# Substitutions in a nanobody facing the helical surface of RelE

The surface covered by this nanobody lay mainly along two helices of RelE, the toxin of a bacterial addiction module, and the edge of a neighbouring strand. It ran from a cluster of basic side chains, past exposed hydrophobic ones, to an acidic stretch. Every structure and binding effect described here was predicted by computation, and none was measured.

Target sequence: MKYEIIITEPFGRKLKKLRKKYPNIKNDLSELLSDMESSGVSGVPIPGLYNKVFKIRAASSDMKRGKSGGYRVVCYADDKNCDIYLLTLYAKTKNENIPVRDIQAVLKELGLNIPDD

Starting nanobody: QVQLAETGGGLVQPGGARTLSCAASESGKRIHFFGWYRQAPGKPRELVAEIILGSDEFYGDSLKGRFTISRDNAANTVNLQMNNLAPEDTALYYCNALYTRSSQTYDYWGQGTQVTVSS

Folding the sequences together gives this model.
């Protein structure tokens, strides 16, 4: 059985903003969704989030930086229910990292379980 | 290879309501983005509402609160409930279905259904 992928409201807000700048982003995301549906999460764990939260690269057909830029998708893996929650999304246009604190705020907004501190 | 059939367009009075329906010829369980766009004469096509992965609803900026999108997986349809319609909502409304299968992305559009709000 494969994972079910859940689009969250915070993710949707980021997607809405990016759609104005990158008209082909939903095609690019559809490819990522297909890969995740068949293979699960293949991204890099984000330190300090107990191997529950991952950063995944999504290629961008609109970006001209040799496709090495692309988008970054942050997701939460609920292995017990075989669910993957898409938490946020950003374009990699410079060397920026999303702060763990911002990810924690999104998780709290959604009521998603991270081990108690 | 997905065919989309829109229904529910027509003439409506200001403040009125309409429900648009779009049926997909292939099972909608594999459709990643399923929803509605519109185009008024002389304007670019714009997102009205879209369901992602069968349950997550997204709306265009100017339409919040008046329009509701829903998906019926058994009937393989996506419906757009439009309330409090105004002349600015007059447009050709298009159903759209997008998905990726075997590393190929498919992007299908219906022929469109006209909604006209009398002034």

Residues are numbered sequentially along each chain, without an antibody numbering scheme.

In the starting model, binder E50 and Y37 met target R19 and K26, while binder D61 paired with target K16 and K20. CDR2 lay against target I7, and CDR1 and CDR3 lined the helix carrying target N27, S30 and S34. Each candidate was made from, and compared with, the best design so far, called the reference.

## L53→I/L98→V/T105→A

The predicted binding outlook for L53→I/L98→V/T105→A was negative. In CDR2, I53 still touched target I5, I7 and L33. In CDR3, V98 stayed against target K26 and N27, and A105 added packing and a backbone hydrogen bond to target E31. Binder T100, however, lost its backbone bond to target S30 and its packing on S30 and E31, which may have outweighed the gain. The starting design remained the reference.

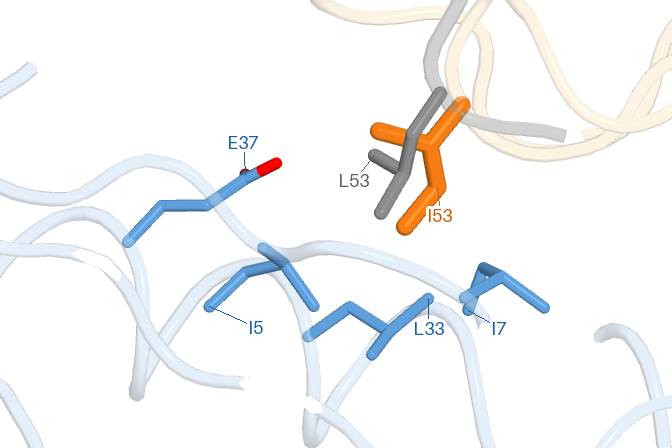
L53→I beside target I5, I7, L33 and E37, with the old side chain gray, the new one orange and target residues blue. Here and below, any dashes link polar atoms that lie close in one sampled model; the description keeps to bonds found in a majority of the models.

## E50→W/L98→K

E50→W/L98→K likely made the nanobody a far looser binder than the reference. No reliable docking arrangement emerged. In CDR2, tryptophan removed the carboxylate that had bridged target R19 and K26, while lysine put a positive charge where binder L98 had touched K26. Either could have been costly beside such basic residues.

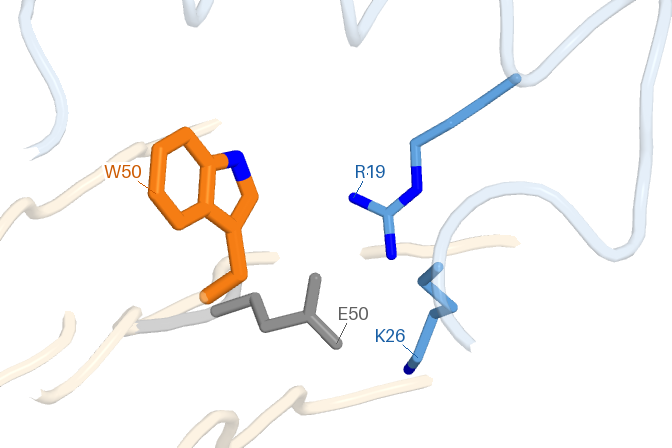
E50→W near target R19 and K26, with the variant laid onto the reference pose.

## E50→S/F58→E/S103→N

Swapping in E50→S/F58→E/S103→N was predicted to leave a much weaker binder, and its position on RelE was uncertain. Serine could not reproduce the salt bridges of binder E50, and glutamate replaced a CDR2 ring that had rested on target I7 and G12. Binder S103 had made no steady contact, so the other substitutions were the likelier causes.

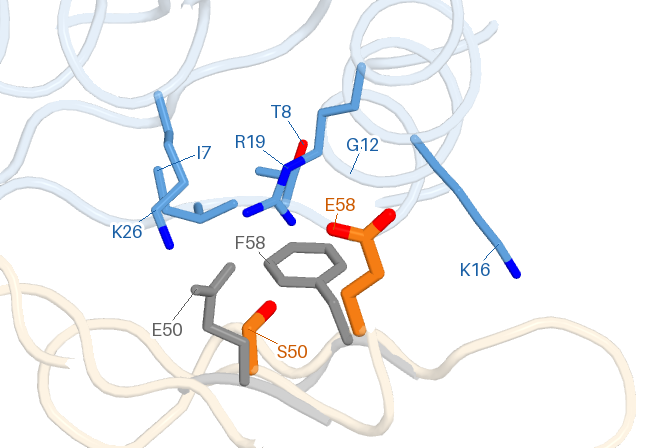
F58→E and E50→S overlaid on the reference pose, near target I7, G12, R19 and K26.

## H32→Q/T100→L

As a variant of the reference, H32→Q/T100→L was expected to bind far more weakly. The model could not place it with confidence. In CDR1, H32 had hydrogen-bonded to target S30 and E37, and in CDR3, T100 had bonded to target S30 and the E31 backbone. Trading a ring for a flexible amide and a small hydroxyl side chain for a larger hydrocarbon may have undone the fit along this helix.

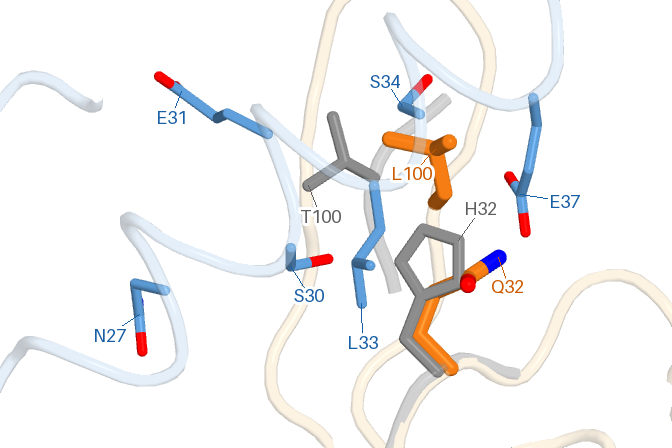
T100→L and H32→Q overlaid on the reference pose, beside target S30, E31, S34 and E37.

## H32→Y/D56→F

Carrying H32→Y/D56→F, the nanobody was predicted to bind better than the reference. Y32 gave up histidine's hydrogen bonds to target S30 but lay along S30, L33, S34 and E37, still bonding to E37. In CDR2, F56 exchanged a bond to the target I7 backbone for packing across I7, T8, E9 and G12. Binder F58 moved from target G12 toward K16 and R19, and binder T100 loosened its contact with target S30.

Broader coverage by the rings plausibly repaid the lost hydrogen bonds, though their shares could not be separated. This candidate became the reference.

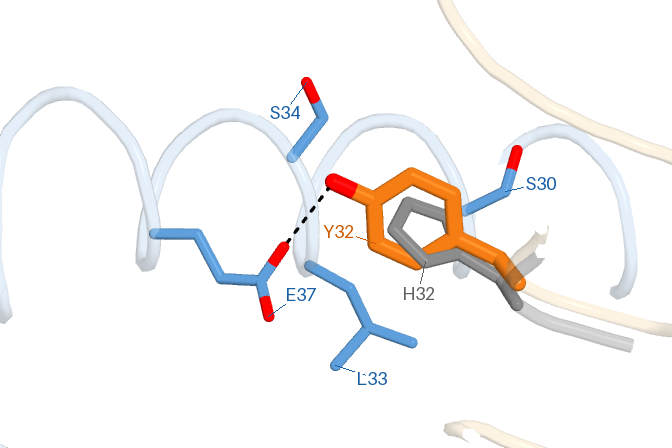
H32→Y beside target S30, L33, S34 and E37.

## F56→R/T105→V

In the presence of F56→R/T105→V, modelled binding appeared greatly diminished. R56 bonded to the target I7 backbone and touched I7 and E9, but no longer covered T8 or G12. V105 shifted from target N27 to S30 and E31. Binder F33, L53 and F58 also lost packing, suggesting that a new hydrogen bond was poor compensation for a less snug fit.

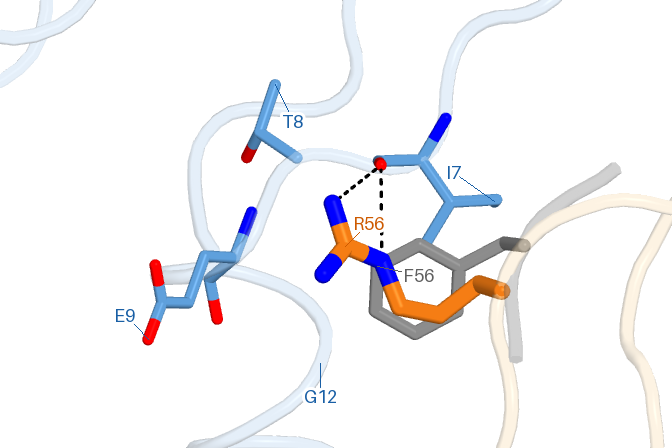
F56→R beside target I7, T8, E9 and G12.

## L53→I/T105→A

The predicted outlook for L53→I/T105→A was neutral. I53 kept leucine's hydrophobic partners on the target, A105 again reached target E31, and binder S103 gained a hydrogen bond to target D35. The earlier version of this pair had included L98→V and fared worse. That cast suspicion on the shorter valine, although the reference had changed in between. Neither substitution was kept.

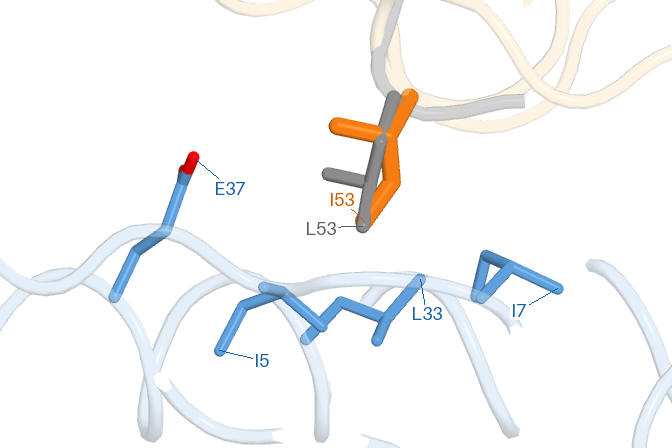
L53→I beside target I5, I7, L33 and E37.

## F58→H/N96→H

F58→H/N96→H likely made the nanobody a looser binder. F58 had rested on target L15, K16 and R19, whereas the smaller, more polar H58 touched K16 and hydrogen-bonded to R19. In CDR3, H96 only grazed target K26, to which asparagine had bonded. New bonds from binder T105 and D107 to target N27 apparently did not cover these losses.

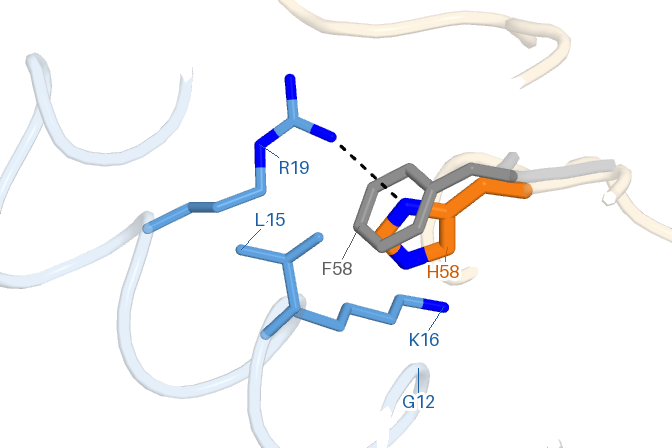
F58→H beside target G12, L15, K16 and R19.

## R30→W/L98→F/T100→S

Swapping in R30→W/L98→F/T100→S was expected to weaken binding sharply. In CDR1, W30 had no steady contact where arginine had formed a salt bridge with target E37. F98 extended its packing to target S30, and S100 hydrogen-bonded to target S34 instead of packing on it. Binder F33 and T105 lost their contacts with target S30 and N27, respectively, possibly through crowding by the larger ring at 98. Binder Y59 also lost its backbone bond to target K16.

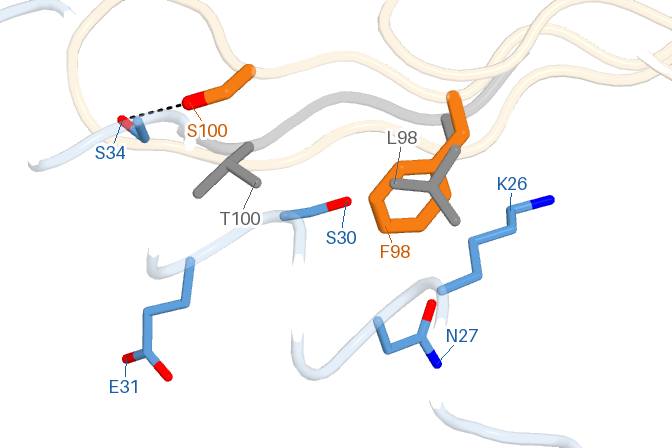
L98→F and T100→S beside target K26, N27, S30, E31 and S34.

## R30→T/F56→M

As a variant of the reference, R30→T/F56→M was a far weaker predicted binder. T30 reached target E37 with a hydrogen bond in place of the salt bridge. M56 retained target I7, E9 and G12 but not T8, and binder Y32, F33 and Y59 each lost contact with part of the target. Flexible methionine may have been a poor replacement for a flat ring, but the modest contact changes did not fully explain so large a drop.

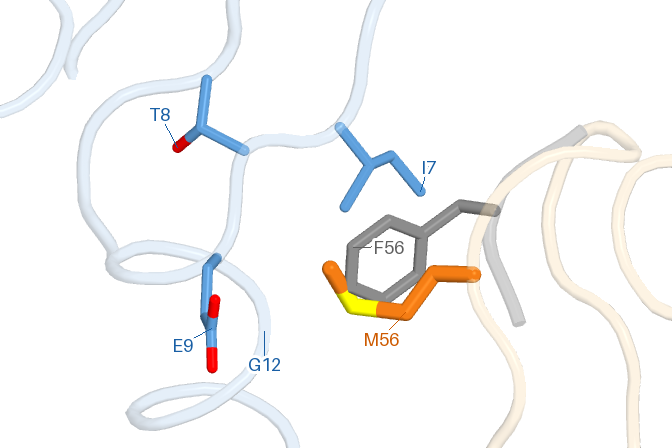
F56→M beside target I7, T8, E9 and G12.

## Y32→P/T105→M

Carrying Y32→P/T105→M, the nanobody was predicted to bind far worse. P32 only brushed target S30, giving up tyrosine's reach across L33, S34 and E37 and its hydrogen bond. M105 touched target N27 and S30, and binder F33 and L98 picked up some packing. These gains seemed small beside the vacated helix surface, and proline may also have constrained CDR1.

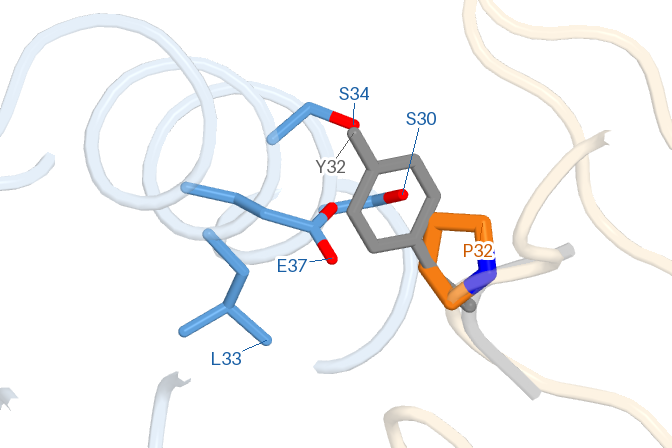
Y32→P beside target S30, L33, S34 and E37.

## L53→R/T100→V/T105→A

In the presence of L53→R/T100→V/T105→A, predicted binding appeared enhanced. R53 left the hydrophobic target residues I5, I7 and L33 to form a salt bridge with E37, while binder R30 lost its own. V100, shaped like threonine but nonpolar, packed on target S30 as well as S34. A105 again bonded through its backbone to target E31, and binder S103 to target D35. Binder F33 lost target S30, and binder Y59 lost target K16.

Because T105→A had been neutral alongside L53→I, the arginine or the valine was the likelier source of the gain. All three substitutions were carried into the new reference.

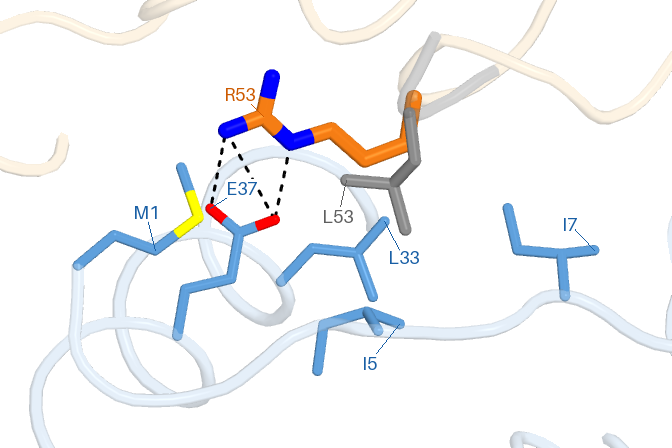
L53→R among target M1, I5, I7, L33 and E37.

## F56→A/F58→E/A105→R

The predicted outlook for F56→A/F58→E/A105→R was strongly negative. The nanobody shifted on the target. A56 made only a backbone bond to target K16, E58 formed a salt bridge with target R19, and R105 left target N27 and E31 for S30. Binder Y32 lost its packing on target S30, S34 and E37. Even a favorable charge pair apparently could not hold the pose with both CDR2 rings gone and a long side chain at 105.

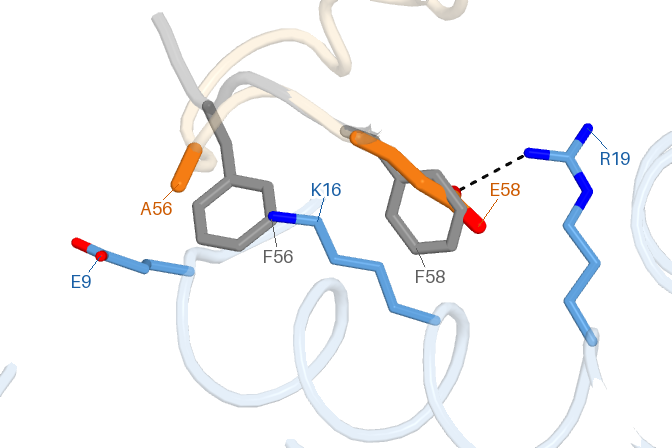
F56→A and F58→E near target E9, K16 and R19, with the old binder laid onto the new pose.

## F56→I/F58→K/D107→E

F56→I/F58→K/D107→E likely made the nanobody a much looser binder, with no dependable model of the complex. Isoleucine lacked the flat face of binder F56, and K58 would have brought a positive charge toward target K16 and R19. In CDR3, D107 had been only marginally in touch with target K26 and N27, which made the CDR2 changes the stronger suspects.

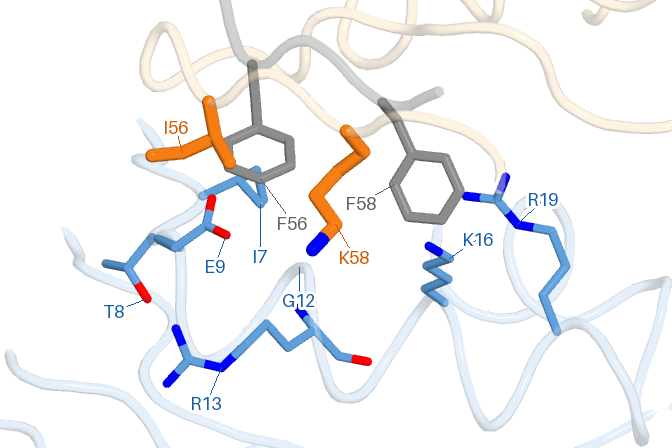
F56→I and F58→K near target I7, E9, G12, K16 and R19.

## F56→V/F58→E/S103→R

Swapping in F56→V/F58→E/S103→R was computed to leave a far weaker binder. V56 covered only target I7 and T8, and E58 touched target G12 without pairing with the nearby basic residues. R103 turned the hydrogen bond to target D35 into a salt bridge, but binder Y32 and R53 lost packing on target E37. Again, an added charge pair did not seem to offset reduced coverage.

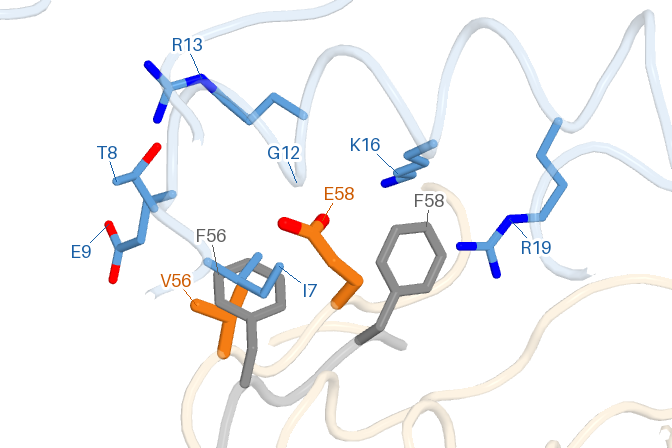
F56→V and F58→E near target I7, T8, G12, K16 and R19.

## Y32→D/F58→N

As a variant of the reference, Y32→D/F58→N was a weaker predicted binder. D32 bonded to target S30 but no longer reached L33, S34 or E37, and N58 only skimmed target K16 and R19. Binder R53 turned toward target I5 and I7 as binder R30 regained its salt bridge with target E37. Binder Y37 and E50 lost their links to target R19 and K26, respectively. The short polar side chains probably left too much surface uncovered.

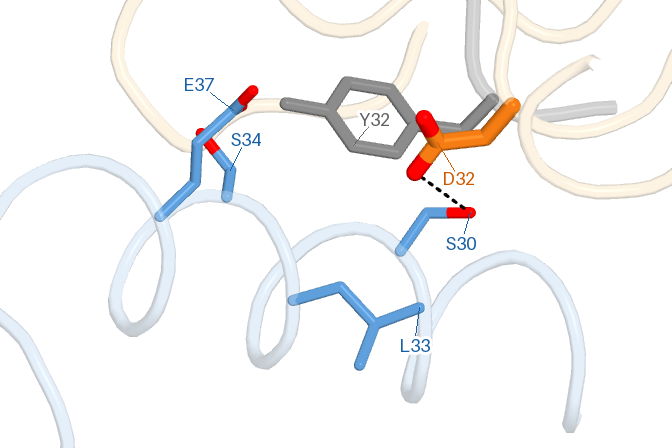
Y32→D beside target S30, L33, S34 and E37.

## S103→K/Q104→R

Carrying S103→K/Q104→R, the nanobody was expected to bind about as well as the reference. K103 lost serine's hydrogen bond to target D35, and both new CDR3 side chains made only glancing contact with the acidic stretch. Positive charge suited this region in principle, but these positions were probably too peripheral to matter much. The reference stood.

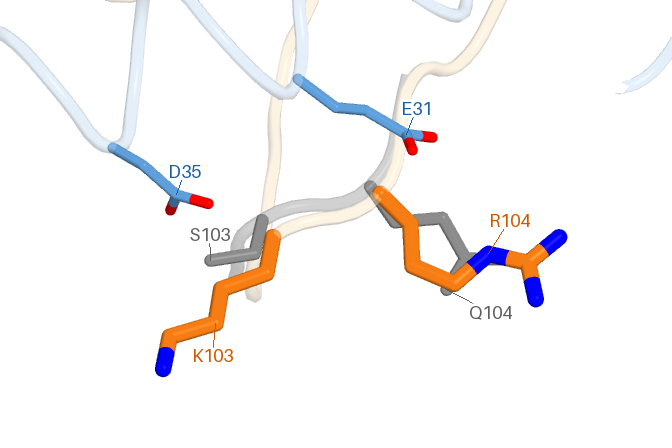
S103→K and Q104→R near target E31 and D35.

## Y32→L/F33→L/L98→Q

In the presence of Y32→L/F33→L/L98→Q, predicted binding appeared severely diminished, and the model settled on no trustworthy placement. L32 could not supply tyrosine's hydrogen bond to target E37. Binder F33 and L98 had both packed against target K26, so shrinking one and making the other polar may have disturbed the surroundings of that lysine.

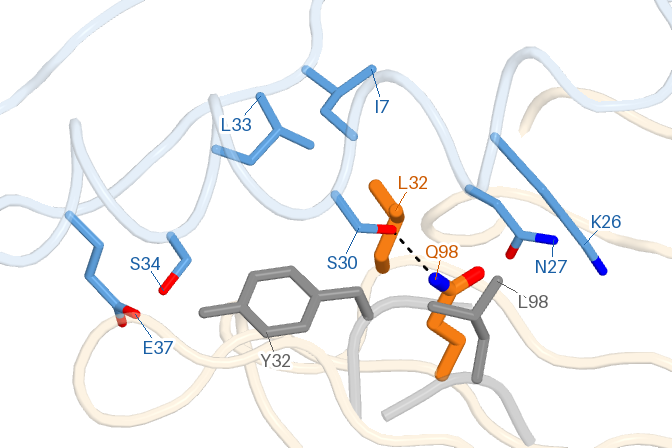
Y32→L and L98→Q near target K26, N27, S30, L33, S34 and E37.

## F58→H/N96→D/V100→L

The predicted outlook for F58→H/N96→D/V100→L was strongly negative, and the binding geometry was unresolved. H58 reduced the hydrophobic surface facing target L15, K16 and R19. D96 might have complemented target K26, but any benefit was hidden. Leucine at binder position 100 had now appeared twice in candidates that could not be placed, hinting at limited room beside target S30 and S34.

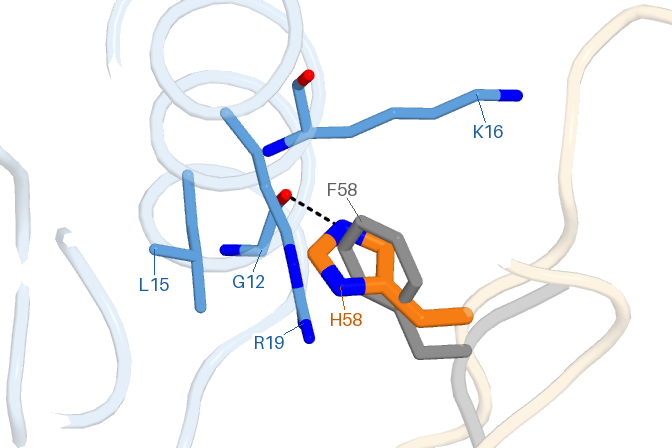
F58→H near target G12, L15, K16 and R19.

## The final design

The best design overall carried H32→Y/L53→R/D56→F/T100→V/T105→A. It was predicted to bind far better than the starting nanobody, with a confidently modelled interface.

Final sequence: QVQLAETGGGLVQPGGARTLSCAASESGKRIYFFGWYRQAPGKPRELVAEIIRGSFEFYGDSLKGRFTISRDNAANTVNLQMNNLAPEDTALYYCNALYVRSSQAYDYWGQGTQVTVSS

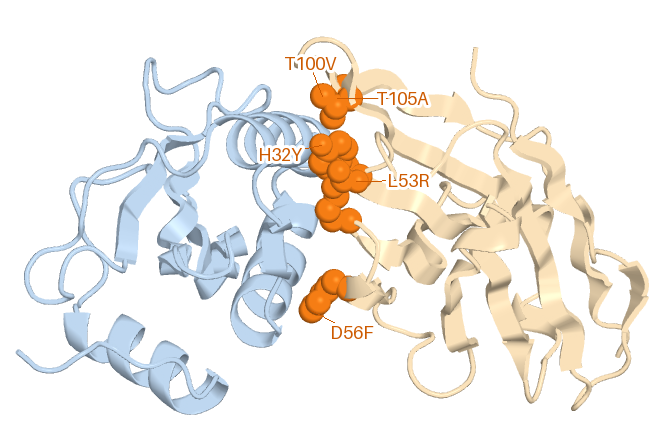
The whole final complex, with the target pale blue, the binder pale orange and side chains that differ from the start as orange spheres.

## What this target wants from a binder

The predictions favored broad aromatic coverage: binder Y32 along target S30 to E37, F56 across target I7 to G12, and F58 against target L15, K16 and R19. Every candidate that replaced one of these rings fared worse, though always with other substitutions present.

Around the target's basic cluster, they favored keeping the acidic binder residues E50 and D61, the hydrogen-bonding Y37 and N96, and the nonpolar F33 and L98 against target K26. At the acidic end, the favored combination had binder R53 paired with target E37 and compact side chains, V100 and A105, against the helix. Binder positions 103 and 104 seemed tolerant.

The predictions argued against removing the E50 carboxylate, adding positive charge near the target's basic cluster, placing bulky side chains at binder positions 100 or 105, and giving up the aromatic rings for isolated hydrogen bonds or salt bridges.